A helical minibinder against streptococcal choline binding protein J

Choline binding protein J of Streptococcus offers a binder an awkward surface: tryptophan and tyrosine rings on strands, flanked by loops that present a leucine, serines and polar backbone. A partner has to cover those rings while satisfying the polar groups around them. All the structures and binding outcomes described here were computed, and none came from an experiment.

The target sequence, possibly a single domain of the protein: MQTGWKQIGNKWYYLRSSGAMATGWYQEGTTWYYLDQPNGDMKTGWQYLGNKWYYLRSSGAMVTGWYQDGLTWYYLNAGNGDMKTGWFQVNGKWYYAYSSGALAVNTTVDGYYVNYNGEWVR

The 77-residue starting binder: MTEKELEFLRKLKEILIELAKQFKEAKEAGDEKLAREVYKKIRYYLALFFENAALDSPEAWKIVFEVRAVSREVAAQ

The two are predicted to dock like this:
């Protein structure tokens, strides 16, 4: 009986110790993965799940915290990994993300200036 | 997003695609002054794009993901 991660073609699957294929959210250590429901293939990239956006690395690992996609920063909730939008606080500093999740930088939002790092400084 | 707003985003996307091409060409030619000038325009239009973009429909998702891909291409240069 094969268990653990298995590659079939260009897709990855996880087989539980019972031999059952995992689907949905799966945690290995401190890392979360998402296996398609119902097909079981490991998802990567930006994913819209349960009305929230997530980012999964090419390894399948769910990102939490700050993530740079190209020239644009995003914040994935430190706990659940869901993409932040609107005003939010990280380590005592305020930031703004547009509805797309993109971090506002060097601009004024709702009368508050955010600097080149996205930090509200006033 | 309204259809007028989506059309505005599509125009910004086309501008960004062209600027990304110009940036790549300038880098390949070793024209660092031109590359920096084009890069500044890219940053301006990306900020304008994301200020106006929302992930509120599959049509909007497609445009946003295409612009994200352009942004990644520029970052890799």
């Amino acid at each position: 009986m094969q268990t653990g991660w298995k590659q079939i073609g260009n897709k990855w699957y996880y087989l539980r110790s019972s031999g059952a294929m995992a689907t949905g959210w799966y945690q290995e250590g401190t890392t979360w993965y998402y296996l398609d429901q119902p097909n079981g293939d490991m998802k990567t990239g930006w994913q819209y799940l349960g009305n929230k956006w997530y980012y999964l690395r090419s390894s399948g690992a769910m990102v939490t915290g700050w993530y740079q996609d190209g020239l644009t920063w995003y914040y994935l909730n430190a706990g659940n990994g869901d993409m932040k939008t609107g005003w939010f606080q990280v380590n005592g500093k305020w930031y703004y993300a547009y509805s797309s999740g993109a971090l506002a930088v060097n601009t004024t939002v709702d009368g508050y200036y955010v600097n080149y790092n996205g930090e509200w400084v006033r | 997003m309204t259809e007028k707003e989506l059309e505005f985003l599509r125009k910004l996307k086309e501008i960004l695609i062209e600027l990304a091409k110009q940036f790549k060409e300038a880098k390949e030619a070793g024209d660092e002054k031109l590359a920096r000038e084009v890069y500044k325009k890219i940053r301006y239009y990306l900020a304008l794009f994301f200020e106006n973009a929302a992930l509120d429909s599959p049509e909007a998702w497609k445009i946003v993901f295409e612009v994200r891909a352009v942004s990644r291409e520029v970052a890799a240069q």

On the binder's second helix, Tyr39 and Leu46 lay against target Leu71, Phe50 against target Thr72 and Ala102, and Glu51 against target Tyr98. Leu55, in the following loop, touched target Trp53 and Ser100. On the third helix, Trp61, Phe65 and Arg68 covered the target's Tyr48, Trp53, Trp46 and Tyr74, while Ser71, Arg72, Val74 and Ala75 met the target's Asp69 to Leu71 stretch. All edits were to the binder, and the starting design was the first running best.

The first mutant, Leu46→Met/Ser71→Asn/Arg72→Gln, was predicted to bind more weakly than the start. Leu46 had touched target Leu71, Ser71 had hydrogen-bonded to that residue's backbone, and Arg72 had formed a salt bridge with target Asp69. Neutral glutamine cannot keep a salt bridge, but the mutant could not be placed reliably, and no single edit could be blamed.

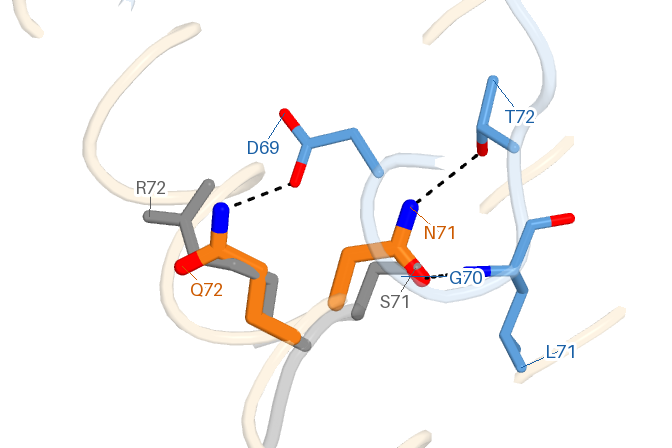
Ser71→Asn and Arg72→Gln beside target Asp69, Gly70, Leu71 and Thr72, with old side chains gray, new ones orange and target residues blue. Dashes in these pictures mark polar contacts in a single prediction; the text follows the consensus of the predictions, so the two can differ.

Ile42→Met/Phe50→Met, in the second helix, was predicted to bind more tightly and became the running best. Position 42 went from grazing target Leu71 to having no lasting contact. Met50 kept target Ala102, gave up Thr72 and hydrogen-bonded through its backbone to target Ser100. Elsewhere, Arg72 lost contact with target Gly70, and Ala75 with target Leu71. Flexible methionine may have let the helix end settle closer, though the two edits were never separated.

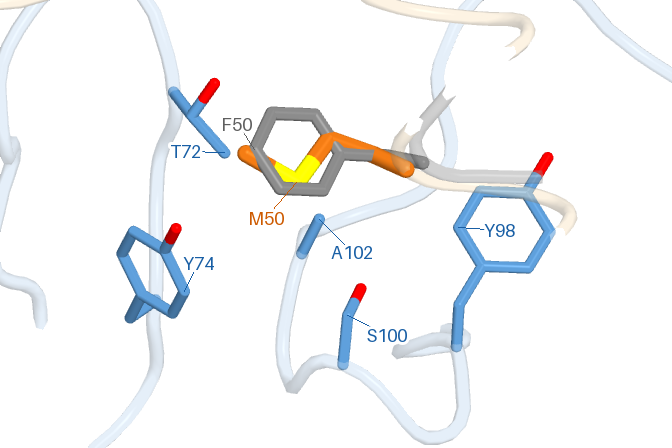
Phe50→Met among target Thr72, Tyr74, Tyr98, Ser100 and Ala102.

With Ala54→Val/Ala75→Arg, predicted binding was much weaker. Ala54, in the loop, had only brushed target Ser99 and Ser100, and Ala75 had sat against target Gly70. No dependable binding mode emerged, perhaps because one or both positions lack room for a larger side chain.

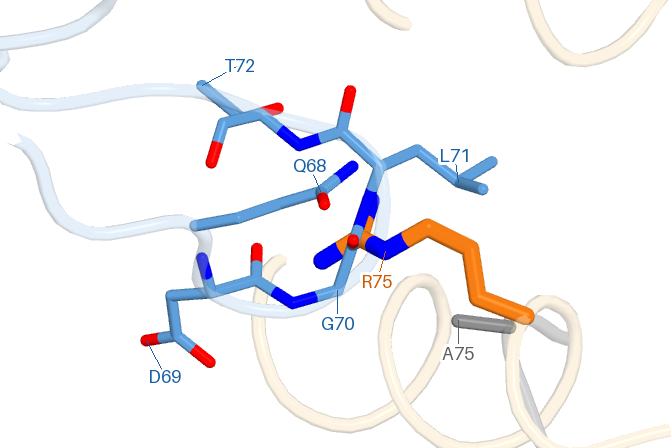
Ala75→Arg, overlaid on the earlier pose, near target Asp69, Gly70 and Leu71.

Glu51→Pro was predicted to bind far more weakly than the running best. The glutamate had rested on target Tyr98, whereas the mutant had no well-defined placement. Proline lacks an amide hydrogen and probably distorted the end of the second helix.

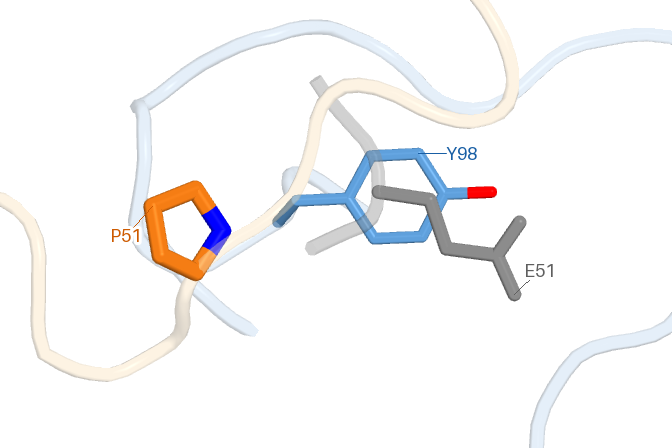
Glu51→Pro, superimposed on the earlier pose, beside target Tyr98.

Arg43→Leu/Glu51→Trp weakened predicted binding. In the running best, these second-helix residues touched target Leu71 and Tyr98, respectively. Hydrophobic replacements might seem natural partners for a leucine and a ring, but the modelled complex was too uncertain to show what either did.

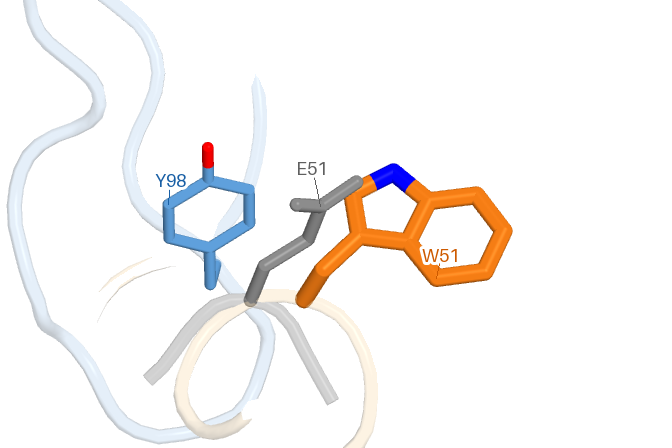
Glu51→Trp next to target Tyr98.

For Trp61→Tyr/Ser71→Ile, in the third helix, the prediction was much weaker binding, with no trustworthy pose. Tyrosine offers a smaller ring to target Tyr48 and Trp53, and isoleucine has no hydroxyl to give the backbone of target Leu71. Either loss could have mattered.

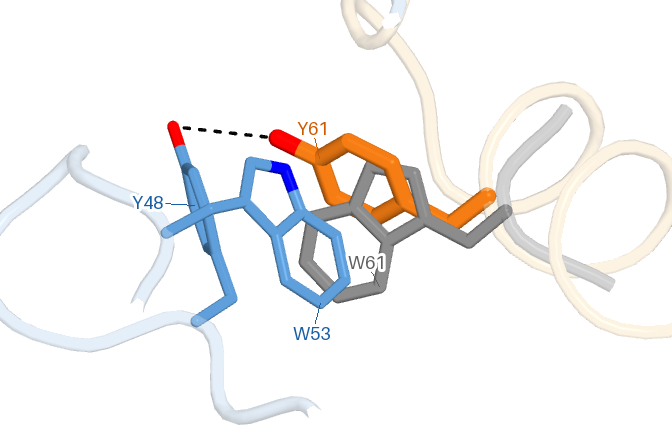
Trp61→Tyr with target Tyr48 and Trp53.

The loop edit Leu55→Arg was predicted to bind far more weakly. Leucine had nestled against target Trp53 and Ser100, and with arginine the binder found no settled position. This spot seemed to suit a compact hydrocarbon better than a long, charged side chain.

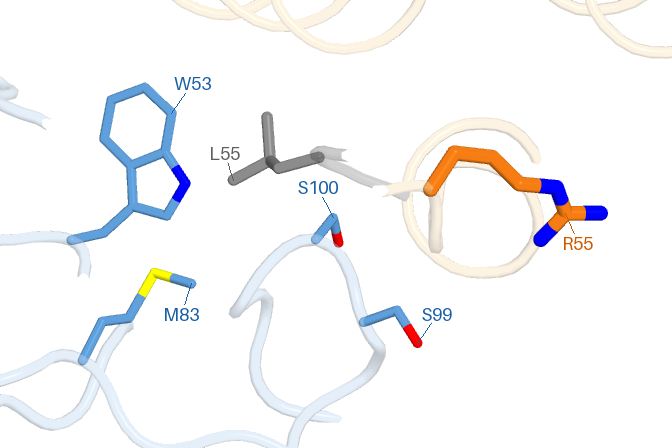
Leu55→Arg, laid onto the earlier pose, near target Trp53, Met83, Ser99 and Ser100.

Glu51→Trp/Phe65→Arg/Arg72→Leu caused a large drop in predicted binding. It changed the partner of target Tyr98, removed the phenyl ring lying against target Trp46 and Trp53, and took away the charge paired with target Asp69. Without a credible model of the complex, the cost could not be apportioned.

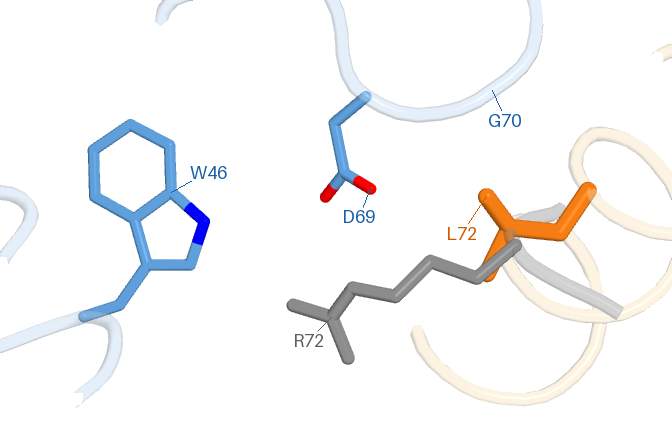
Arg72→Leu near target Trp46, Asp69 and Gly70.

Tyr39→Leu, in the second helix, was predicted to bind more weakly. Tyrosine had lain against target Leu71, but leucine scarcely reached it, and binder Arg43 lost its contact there too. The ring's reach probably helped enclose this target leucine.

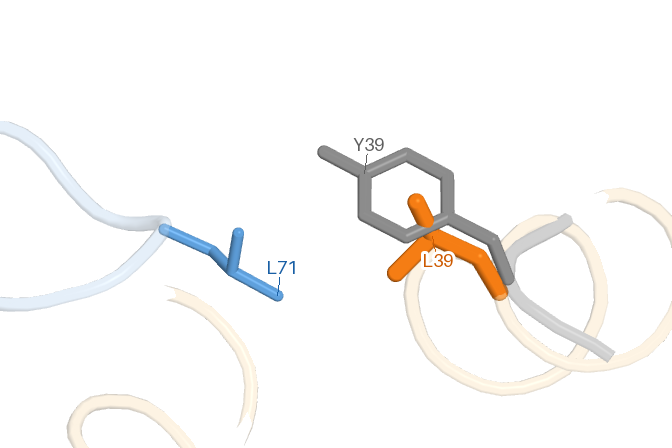
Tyr39→Leu beside target Leu71.

Predicted binding fell sharply with Met50→Trp/Trp61→Leu/Ser71→Asn. The edits added bulk where methionine had met target Ser100 and Ala102, removed the ring facing target Tyr48 and Trp53, and lengthened the side chain bonded to the backbone of target Leu71. The resulting geometry was too doubtful to distinguish these effects.

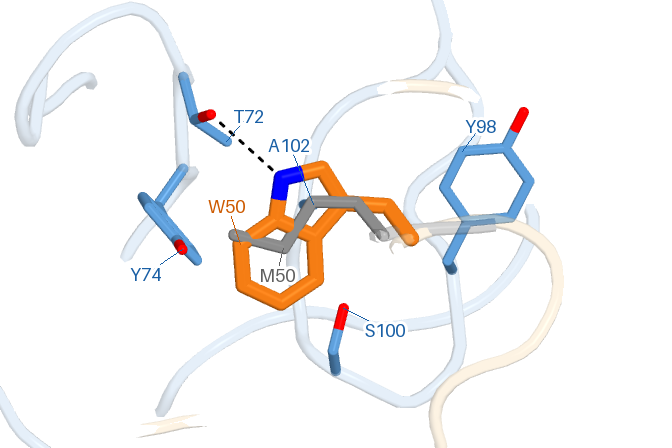
Met50→Trp amid target Thr72, Tyr74, Tyr98, Ser100 and Ala102.

Glu51→Lys was predicted to bind far more tightly and was carried forward into the running best. Lysine lay against target Tyr98 just as glutamate had, so the contacts alone did not explain the gain. Charge is the likely reason, since the electron-rich face of an aromatic ring attracts an ammonium group, a cation–π interaction, and is a poor partner for a carboxylate.

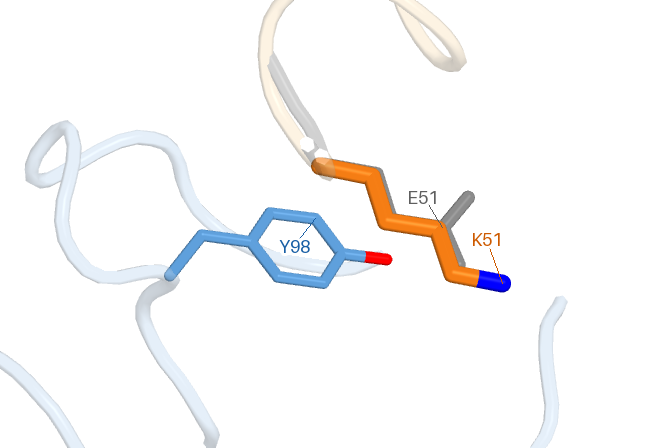
Glu51→Lys alongside target Tyr98.

Tyr39→Asn/Met50→Phe/Ala53→Leu gave much weaker predicted binding and no reliable placement. It shortened a partner of target Leu71, restored the original ring near target Ala102, and enlarged loop residue Ala53, whose backbone had hydrogen-bonded to that of target Ser100. The earlier mutants cast suspicion on the first two edits without clearing the third.

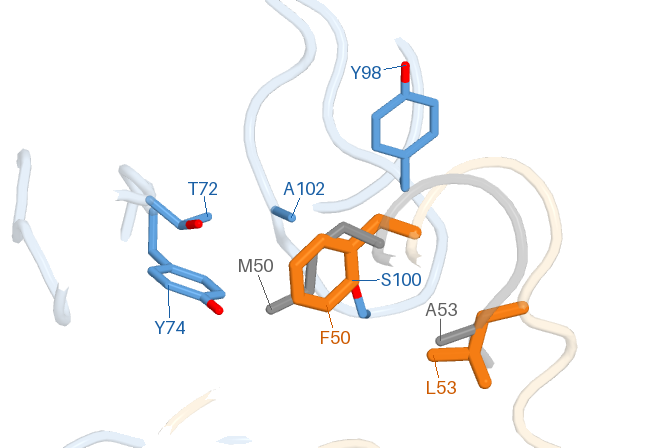
Met50→Phe and Ala53→Leu near target Thr72, Tyr98, Ser100 and Ala102.

Met50→Asn left predicted binding essentially unchanged, and the running best kept methionine. Asparagine hydrogen-bonded to target Thr72 and touched Tyr98 as well as Ala102, while binder Arg43 gained a hydrogen bond to the backbone of target Leu71. However, the backbones of binder residues 50 and 53 lost their bonds to target Ser100. The gains and losses apparently cancelled.

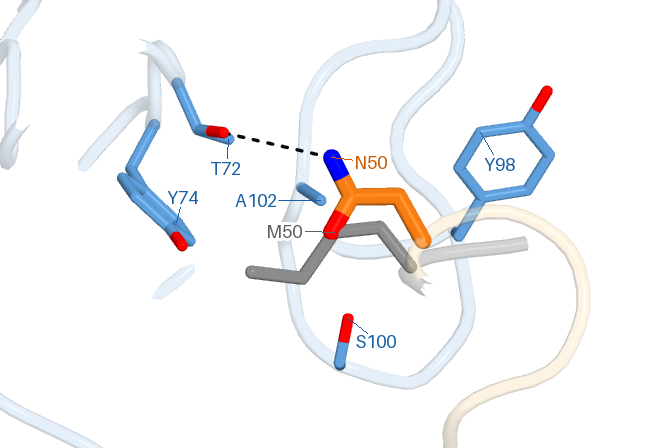
Met50→Asn with target Thr72, Tyr74, Tyr98, Ser100 and Ala102.

The mutant Met50→Ser/Lys51→Phe/Trp61→Val was predicted to bind much more weakly, and its pose was unresolved. It removed the positive charge beside target Tyr98 and left smaller side chains to face target Ala102, Tyr48 and Trp53. Lost charge and lost surface could both have contributed.

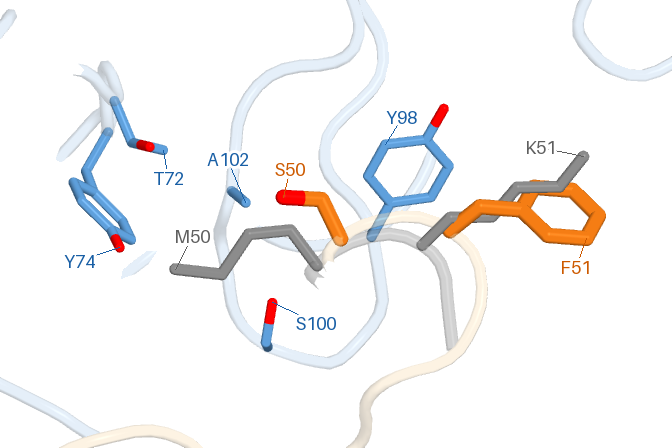
Met50→Ser and Lys51→Phe by target Thr72, Tyr98, Ser100 and Ala102.

With Met50→Asp/Leu55→Ala/Arg68→Lys, binding was predicted to be far weaker. Asp50 kept methionine's contacts and added target Tyr98, and the backbone of binder Ala53 gained a bond to target Ser99. But Ala55 only skimmed target Tyr48, Trp53 and Ser99. Lys68 still touched target Trp46 and hydrogen-bonded to Tyr74, yet lost arginine's packing against that tyrosine and its bond to the backbone of target Ser100. Thinner packing and a carboxylate beside a ring were both plausible causes.

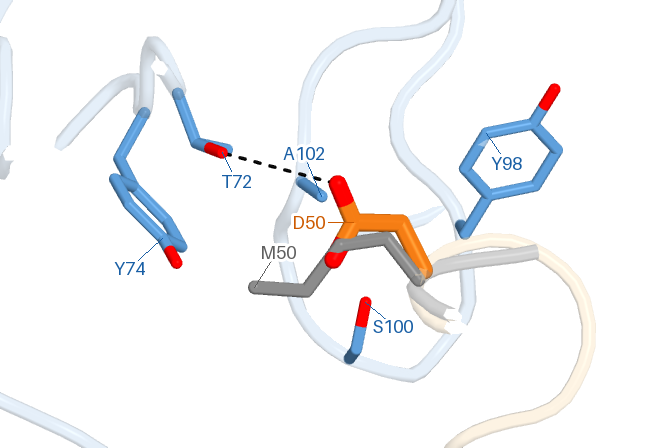
Met50→Asp among target Thr72, Tyr74, Tyr98, Ser100 and Ala102.

Glu37→Lys/Met50→Asn/Trp61→Arg was predicted to bind more tightly and became the running best. Position 37, in the second helix, made no persistent target contact before or after. Asn50 again bonded to target Thr72 and touched Tyr98 and Ala102, with the same loss of backbone bonds to target Ser100. Arg61 took tryptophan's place against target Tyr48 and Trp53. Since Met50→Asn alone had been neutral, the gain may have come from guanidinium lying against those rings, from a more positive binder overall, or from the combination.

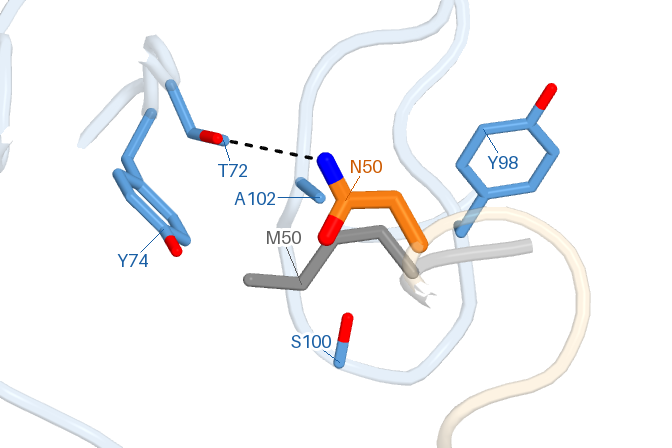
Met50→Asn beside target Thr72, Tyr74, Tyr98, Ser100 and Ala102.

That mutant was the best design overall, with a confidently modelled interface and much tighter predicted binding than the start. Relative to the starting binder, it carried Glu37→Lys/Ile42→Met/Phe50→Asn/Glu51→Lys/Trp61→Arg.

Its sequence: MTEKELEFLRKLKEILIELAKQFKEAKEAGDEKLARKVYKKMRYYLALFNKNAALDSPEARKIVFEVRAVSREVAAQ

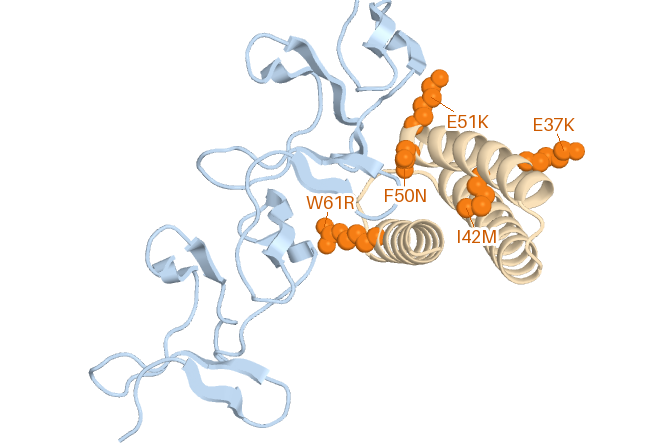
The final complex, with the target pale blue, the binder pale orange and side chains that differ from the start as orange spheres.

The predictions favored a binder that met this target's rings with a mixture of cations and hydrophobic side chains. The clearest preference was for lysine at binder position 51, against target Tyr98. Arginine or tryptophan served at 61, against target Tyr48 and Trp53, and methionine or asparagine at 50, by target Ala102. Leucine was preferred at 55, against target Trp53, and tyrosine at 39, which joined binder Arg43, Leu46 and Val74 around target Leu71. The best design also kept Phe65 and Arg68 on target Trp46, Ser71 bonded to the target backbone, and Arg72 paired with target Asp69, though these four were only ever changed alongside other edits.

The predictions disfavored glutamate or proline at binder position 51, leucine at 39 and arginine at 55, so a nearby ring did not always call for a cation. On the less certain evidence of combined edits, they also argued against aromatic residues at 50 or 51, smaller uncharged side chains at 61, and added bulk in place of the binder's alanines at 53, 54 and 75.